# Shaping a minibinder for a polyketide cyclase/dehydrase

The target is a polyketide cyclase/dehydrase from Actinomycetes, or possibly one domain of it.

Target sequence: MSTTLPEKPGSPENSGNPAEPLDVSGYSVTRCAWVATGPEQAYDLLSTVSNIGLWSPNAIRAQYEDGAGPWAGAWFRGRNRRGDSEWDSRSQVQKAERGTEFTYTVLGSVPVPIVRWRWTFTPYGQGTRLAQTWQLLAADPVLGTTYAELDALRDQTAASMEDTLVALAGWIAGNPAA

The starting binder has 73 residues: FKDAEKVIELFRESKIDEIIDFAVSNPGNKVGVVFEFDGDDLTRLKVVVVDENGKKVLSLRKDEDGEIEVEIL

Folding the sequences together gives this model.
């Protein structure tokens, strides 16, 4: 390995430099569940973002802006908590295909998308197979400034996704025929 | 949880579709089934069964050596 190379891929020196963006391309988590309601009903529950506090361990509340609804281009804002930290988020719906897909992106500390959340819905028996995907889109200090912090965020997010699906499945089982 | 032994047997054999089919075809079940894939990598399979209150009642996963870990909650 020559010391004359200008840069080494994956070098800790590059990943620890606050002036250079981290490579987030490997940060994606998918979790799946079966829920006891139809795909359009499951979609309606999840795309009504004011419901988010019923199953998310981190989202306190959310609301579409300006009386908007679940359609592509619509914005919604949320209030979030993790540990002792609270923060506001702003999200834009990317896909809103009733009973099939609900996908949105979350803005970072600069107003660019940094996270994508994707829900897909597939009929299965008398219910729905859900898939929830979290994907980092761009580096931002709110996500972390080192790969160790990004790894911790991914692990925490995966646990929160499982808790969300458990709470959602339980809520649906306890609230049949809504 | 009703029929935990059957779910454990199906999980040991990595029969994911049969776990789902068992859950949806059994009219006495009021629990959702939560399962987890790491992308398309089924070696990271995890199954969680919840009751009607959203409480976990069964958790199954494979450890790093491929052994089945069972937690009855």
């Amino acid at each position: 390995m020559s010391t004359t190379l200008p840069e080494k891929p994956g070098s800790p020196e590059n990943s620890g430099n606050p002036a250079e963006p981290l490579d987030v391309s490997g940060y994606s988590v998918t979790r799946c569940a079966w829920v006891a309601t139809g795909p359009e009903q499951a979609y309606d529950l999840l795309s009504t973002v004011s419901n988010i506090g019923l199953w998310s361990p981190n989202a306190i509340r959310a609301q579409y802006e300006d009386g908007a609804g679940p359609w592509a281009g619509a914005w919604f804002r949320g209030r979030n908590r993790r540990g002792d930290s609270e923060w506001d988020s702003r999200s834009q719906v990317q896909k809103a295909e009733r009973g099939t897909e609900f996908t949105y992106t979350v803005l970072g500390s600069v107003p660019v998308p940094i996270v994508r959340w994707r829900w897909t819905f597939t009929p299965y028996g008398q219910g729905t197979r859900l898939a929830q995907t979290w994907q980092l889109l761009a580096a931002d200090p709110v996500l972390g400034t080192t790969y160790a912090e990004l790894d911790a965020l991914r692990d925490q997010t995966a646990a929160s996704m499982e808790d969300t699906l458990v709470a959602l499945a339980g809520w649906i089982a306890g609230n049949p025929a809504a | 949880f009703k029929d935990a032994e059957k779910v454990i047997e199906l999980f040991r054999e990595s029969k994911i579709d049969e776990i789902i089919d068992f859950a949806v075809s059994n009219p006495g079940n009021k629990v959702g089934v939560v399962f987890e894939f790491d992308g398309d990598d089924l070696t990271r399979l995890k199954v969680v069964v919840v009751d009607e209150n959203g409480k976990k009642v069964l958790s199954l996963r494979k450890d790093e050596d491929g052994e089945i870990e069972v937690e009855i909650l």

The site combines target strands (T30 to W34, Y124 and R129), a helical face from E162 to G174, and nearby loops. All structures and outcomes here are computed, not measured in a lab. Each mutant is made from the working design, the best so far, and compared with it.

## 1. F37Y and E52L

What would you expect from F37Y with E52L?

Prediction: Roughly unchanged binding.

On the binder's first strand, F37 rests against target C32, while tyrosine only grazes T30 and R31. Binder loop position 52 skims the target helix either way. Neither mutation is kept.

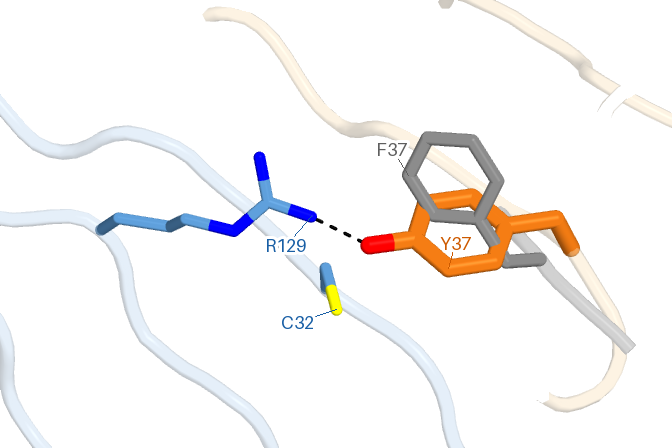
F37Y, with the old side chain gray, the new one orange, and target C32 and R129 blue. The close-ups each come from a single predicted structure, whose polar contacts are dashed; the text counts only contacts that most of the models share.

## 2. E36A

Does E36A sacrifice binding strength?

Prediction: No, strength improves.

The first-strand glutamate forms a salt bridge with target R31 but sits near negatively charged E162. Alanine fits against both, so relief from repulsion probably outweighs the lost bridge. E36A is kept.

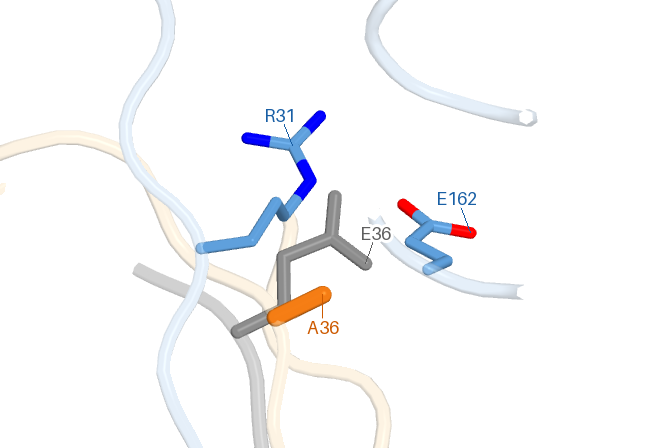
E36A beside target R31 and E162.

## 3. G32Y

Does G32Y make a better or a worse binder?

Prediction: A worse binder.

The first-strand glycine lightly brushes target W34 and A169. Tyrosine leans on A169 and A173, but binder V50 and E52 lose their packing there, suggesting that the ring displaces its neighbours. Glycine stays.

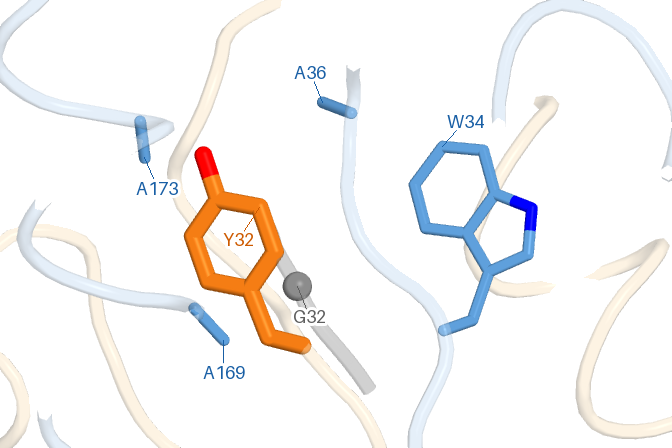
G32Y with target W34, A36, A169 and A173.

## 4. D21P

If D21P were the only change, would binding remain the same?

Prediction: No, it would decrease.

In the binder's second helix, D21 lies against target Y124 and hydrogen-bonds to it. Proline loses that bond and may distort the helix. Binder D17 also loses its salt bridge to target R129. D21 stays.

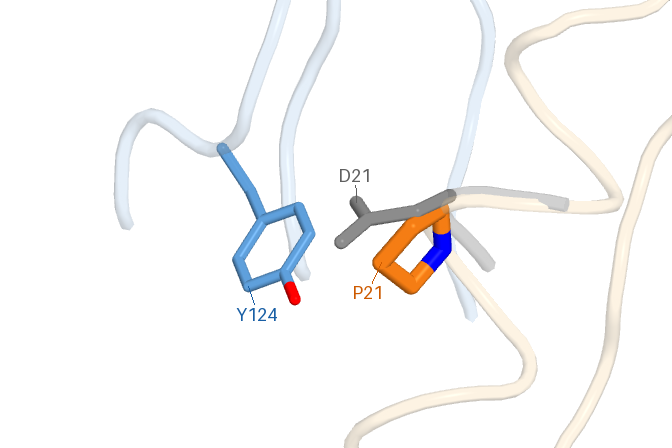
D21P beside target Y124.

## 5. G32N and F37H

What should we expect from G32N with F37H?

Prediction: Weaker binding, likely.

Asparagine, like glycine, makes only glancing contact. Histidine stays against target C32 and adds a hydrogen bond to R129, but binder F35 loses its backbone bond to C32. Disturbed strand pairing could explain the decline, with either mutation responsible. Both are dropped.

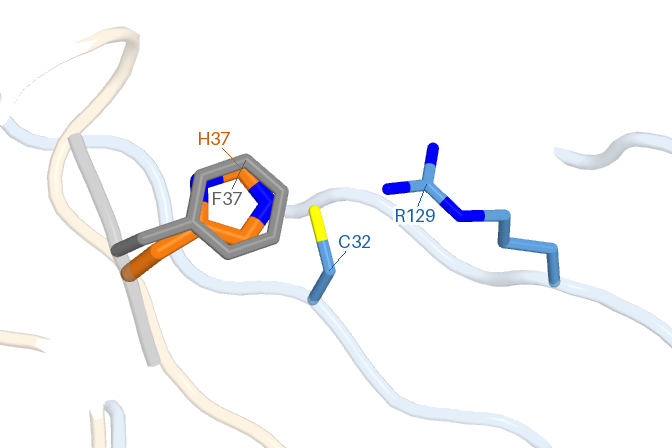
F37H with target C32 and R129.

## 6. D17K and D38S

Do D17K and D38S cost binding strength?

Prediction: Yes, strength falls.

Binder D17 forms a backbone hydrogen bond with target Y124 and a salt bridge with R129. Lysine loses both, while binder position 38 remains peripheral. The charge reversal is a plausible cause, though it is not isolated. Neither is kept.

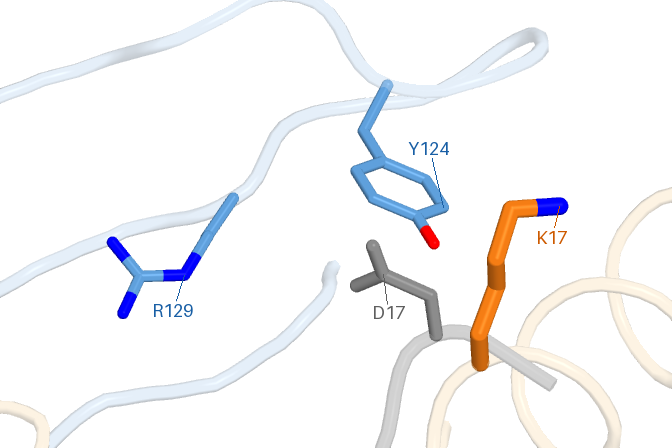
D17K with target Y124 and R129.

## 7. E52K

Is the binder better or worse with E52K?

Prediction: Neither; it stays comparable.

This loop residue stops resting on target A173 but retains its backbone hydrogen bond to G174. That bond needs no particular side chain, which may explain the tolerance. E52 stays.

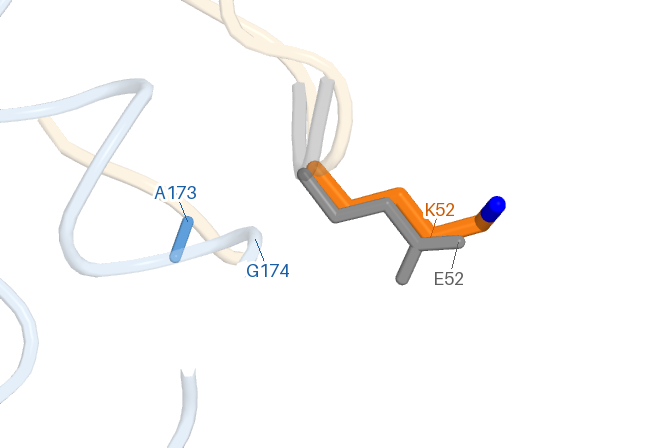
E52K beside target A173 and G174.

## 8. F37W

With F37W alone, would binding remain the same?

Prediction: Yes, about the same.

Both rings sit against target C32, and the larger one finds no new partner. The working design keeps F37.

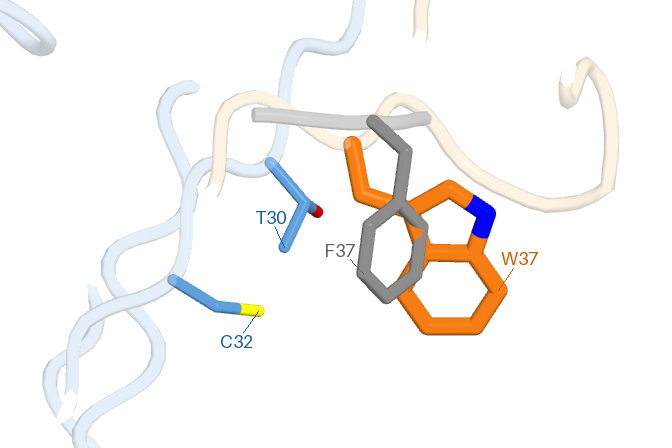
F37W with target T30 and C32.

## 9. V33I and F35Y

What would you expect from V33I with F35Y?

Prediction: Stronger binding, probably.

Both first-strand positions keep their backbone bonds, to target W34 and C32 respectively. Tyrosine preserves the ring's packing against target C32 and A33 and adds a hydrogen bond to R129. That bond may explain the gain, though the mutations arrive together. Both are kept.

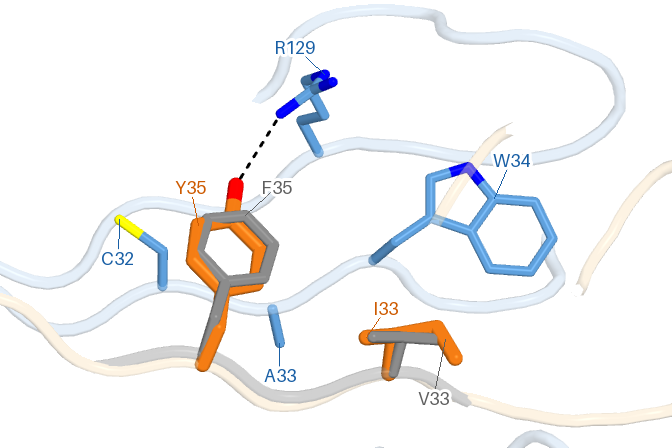
F35Y and V33I with target C32, A33, W34 and R129.

## 10. V34A and Y35R

Do V34A and Y35R sacrifice binding strength?

Prediction: Yes, a great deal.

Alanine still meets target L165 and V166, but offers less hydrophobic surface than valine. Arginine replaces the hydrogen bond to target R129 with a nearby like charge. Either could hurt, and both are dropped.

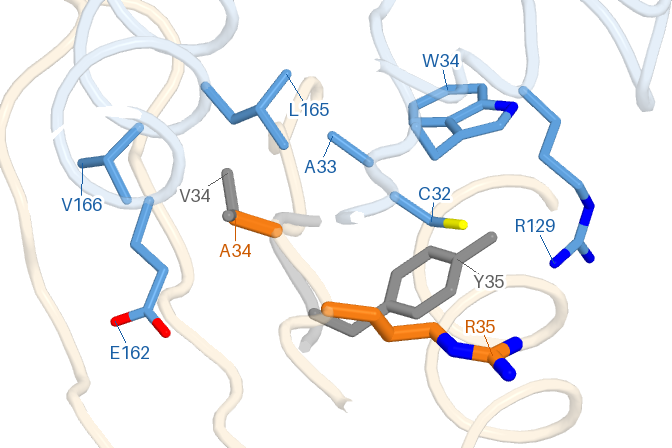
Y35R and V34A with target C32, A33, W34, R129, E162, L165 and V166.

## 11. I20Y

Does I20Y give a better or a worse binder?

Prediction: A much worse binder.

From the second helix, isoleucine nestles against target W34 and Y124. Tyrosine also reaches A33 and R129, but its binder neighbours pay: D17 loses its salt bridge, and D21 and Y35 lose packing. The ring probably crowds this spot. I20 stays.

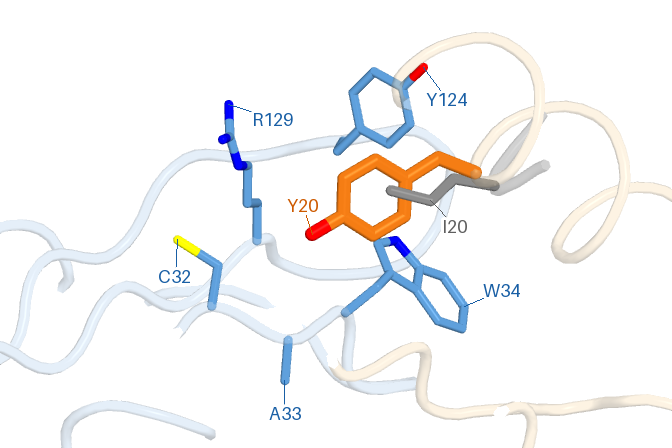
I20Y among target C32, A33, W34, Y124 and R129.

## 12. I33W and Y35W

Would binding remain the same with I33W and Y35W?

Prediction: No, it would drop sharply.

The backbone bonds survive and both tryptophans press on target W34, but the hydrogen bond to R129 disappears. That loss or the added bulk may be responsible. Neither mutation is kept.

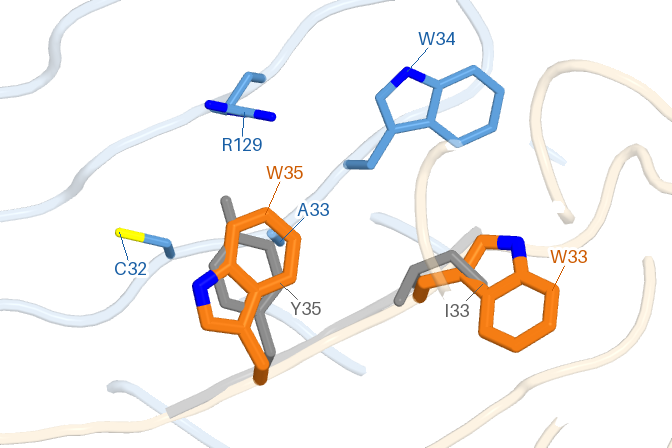
Y35W and I33W with target C32, A33, W34 and R129.

## 13. D21Q and F37M

What should we expect from D21Q with F37M?

Prediction: Much weaker binding, likely.

Glutamine gives up aspartate's hold on target Y124, and methionine loses F37's now faint contact with target T30 and R31. Binder D17's salt bridge goes too. The resemblance to D21P points toward position 21, without clearing F37M. Both are dropped.

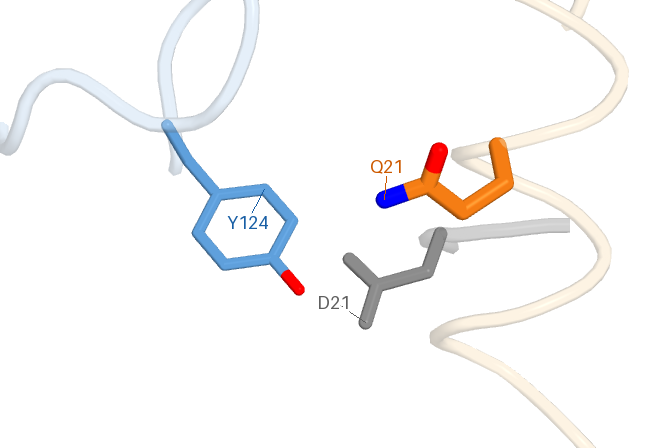
D21Q beside target Y124.

## 14. P27N

Does P27N cost binding strength?

Prediction: No, strength improves.

Neither residue at this second-helix position consistently touches the target, but nearby binder N29 now settles against target A36. Removing a rigid proline may let the backbone adjust. P27N is kept.

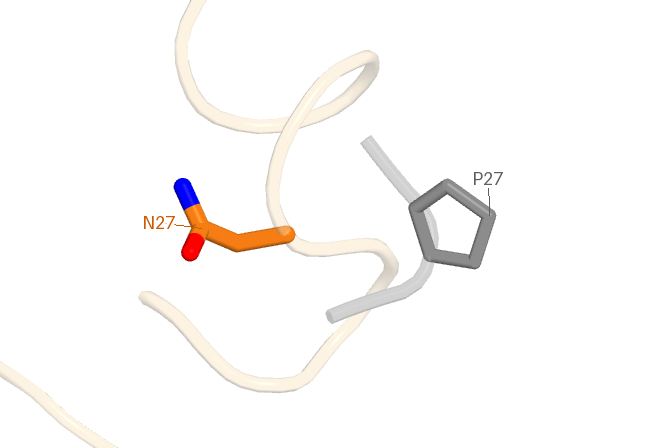
P27N, with the old binder laid onto the new pose.

## 15. I33V and K55V

Do I33V and K55V make a better or a worse binder?

Prediction: A much better binder.

Binder position 33 keeps its backbone bond to target W34, and position 55, on the third strand, has no lasting target contact before or after. Elsewhere, binder R44 gains a salt bridge with target E162 but also approaches positive R31. These contacts do not readily explain so large a gain. Both mutations are kept.

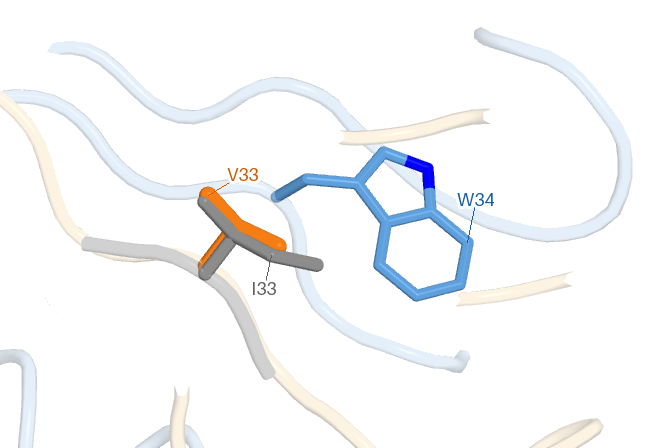
I33V beside target W34.

## 16. D41K

If D41K were the only change, would binding remain the same?

Prediction: Yes, roughly.

With either charge, this second-strand position makes no stable target contact. Binder Y35 loses its hydrogen bond to target R129, suggesting that this bond is dispensable here. D41 stays.

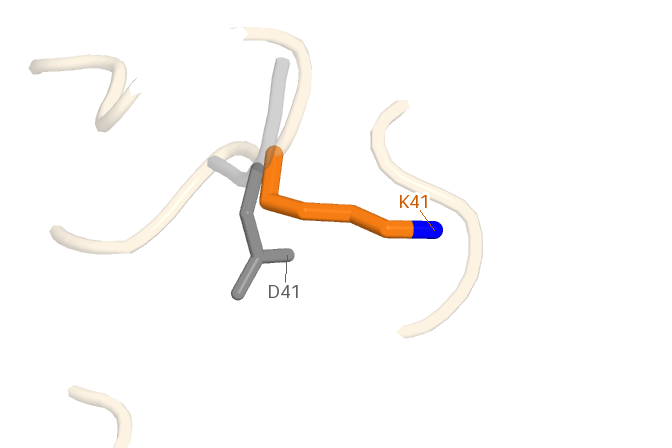
A close-up of D41K.

## 17. V33I

What would you expect from V33I on its own?

Prediction: Roughly unchanged binding.

Isoleucine keeps the backbone bond to target W34 and adds packing, to no clear benefit. This suggests that F35Y and K55V drove the gains in mutants 9 and 15, although the backgrounds differ. V33 stays.

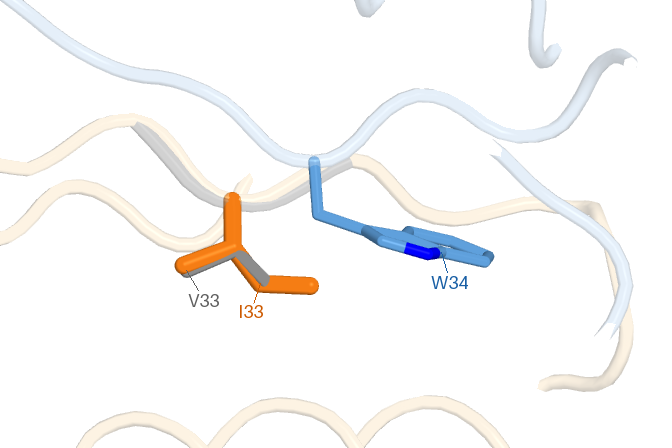
V33I beside target W34.

## What this target wants

The best design is mutant 15, which carries P27N, F35Y, E36A and K55V. It has a confidently modelled interface and is predicted to bind far better than the start.

Final sequence: FKDAEKVIELFRESKIDEIIDFAVSNNGNKVGVVYAFDGDDLTRLKVVVVDENGVKVLSLRKDEDGEIEVEIL

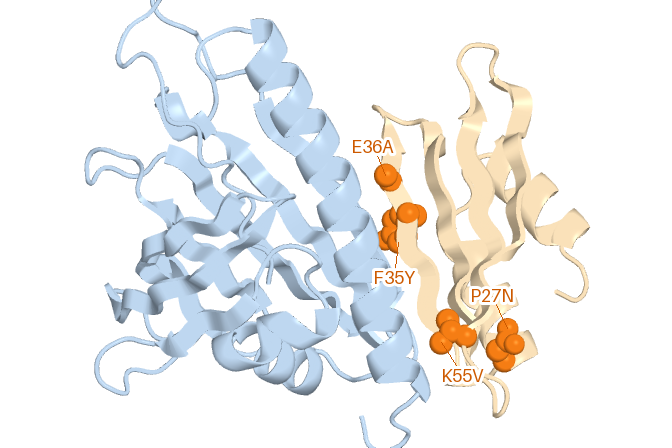
The final complex, with the target pale blue, the binder pale orange and side chains that differ from the start as orange spheres.

The predictions favor a binder strand that pairs, through the backbone of positions 33 and 35, with target W34 and C32. Along it, they favor glycine at 32, valine or isoleucine at 33, valine at 34 against target L165 and V166, tyrosine at 35 near R129, and alanine rather than an acid at 36, beside target E162.

On the binder's helix, they favor aliphatic I20 and V24 against target W34, with aspartates at 17 and 21 engaging target R129 and Y124. On its second strand, R44 and K46 complement target E162, while V48 and V50 cover the target helix. Away from direct contact, asparagine at 27 and probably valine at 55 help too.

Binder positions 41 and 52 tolerate a charge reversal, and 37 accepts tyrosine or tryptophan. The predictions discourage tyrosine at 20 or 32 and proline at 21. Paired mutations also warn, less conclusively, against tryptophans at 33 and 35, and against positive charge at 17 or 35, next to target R129.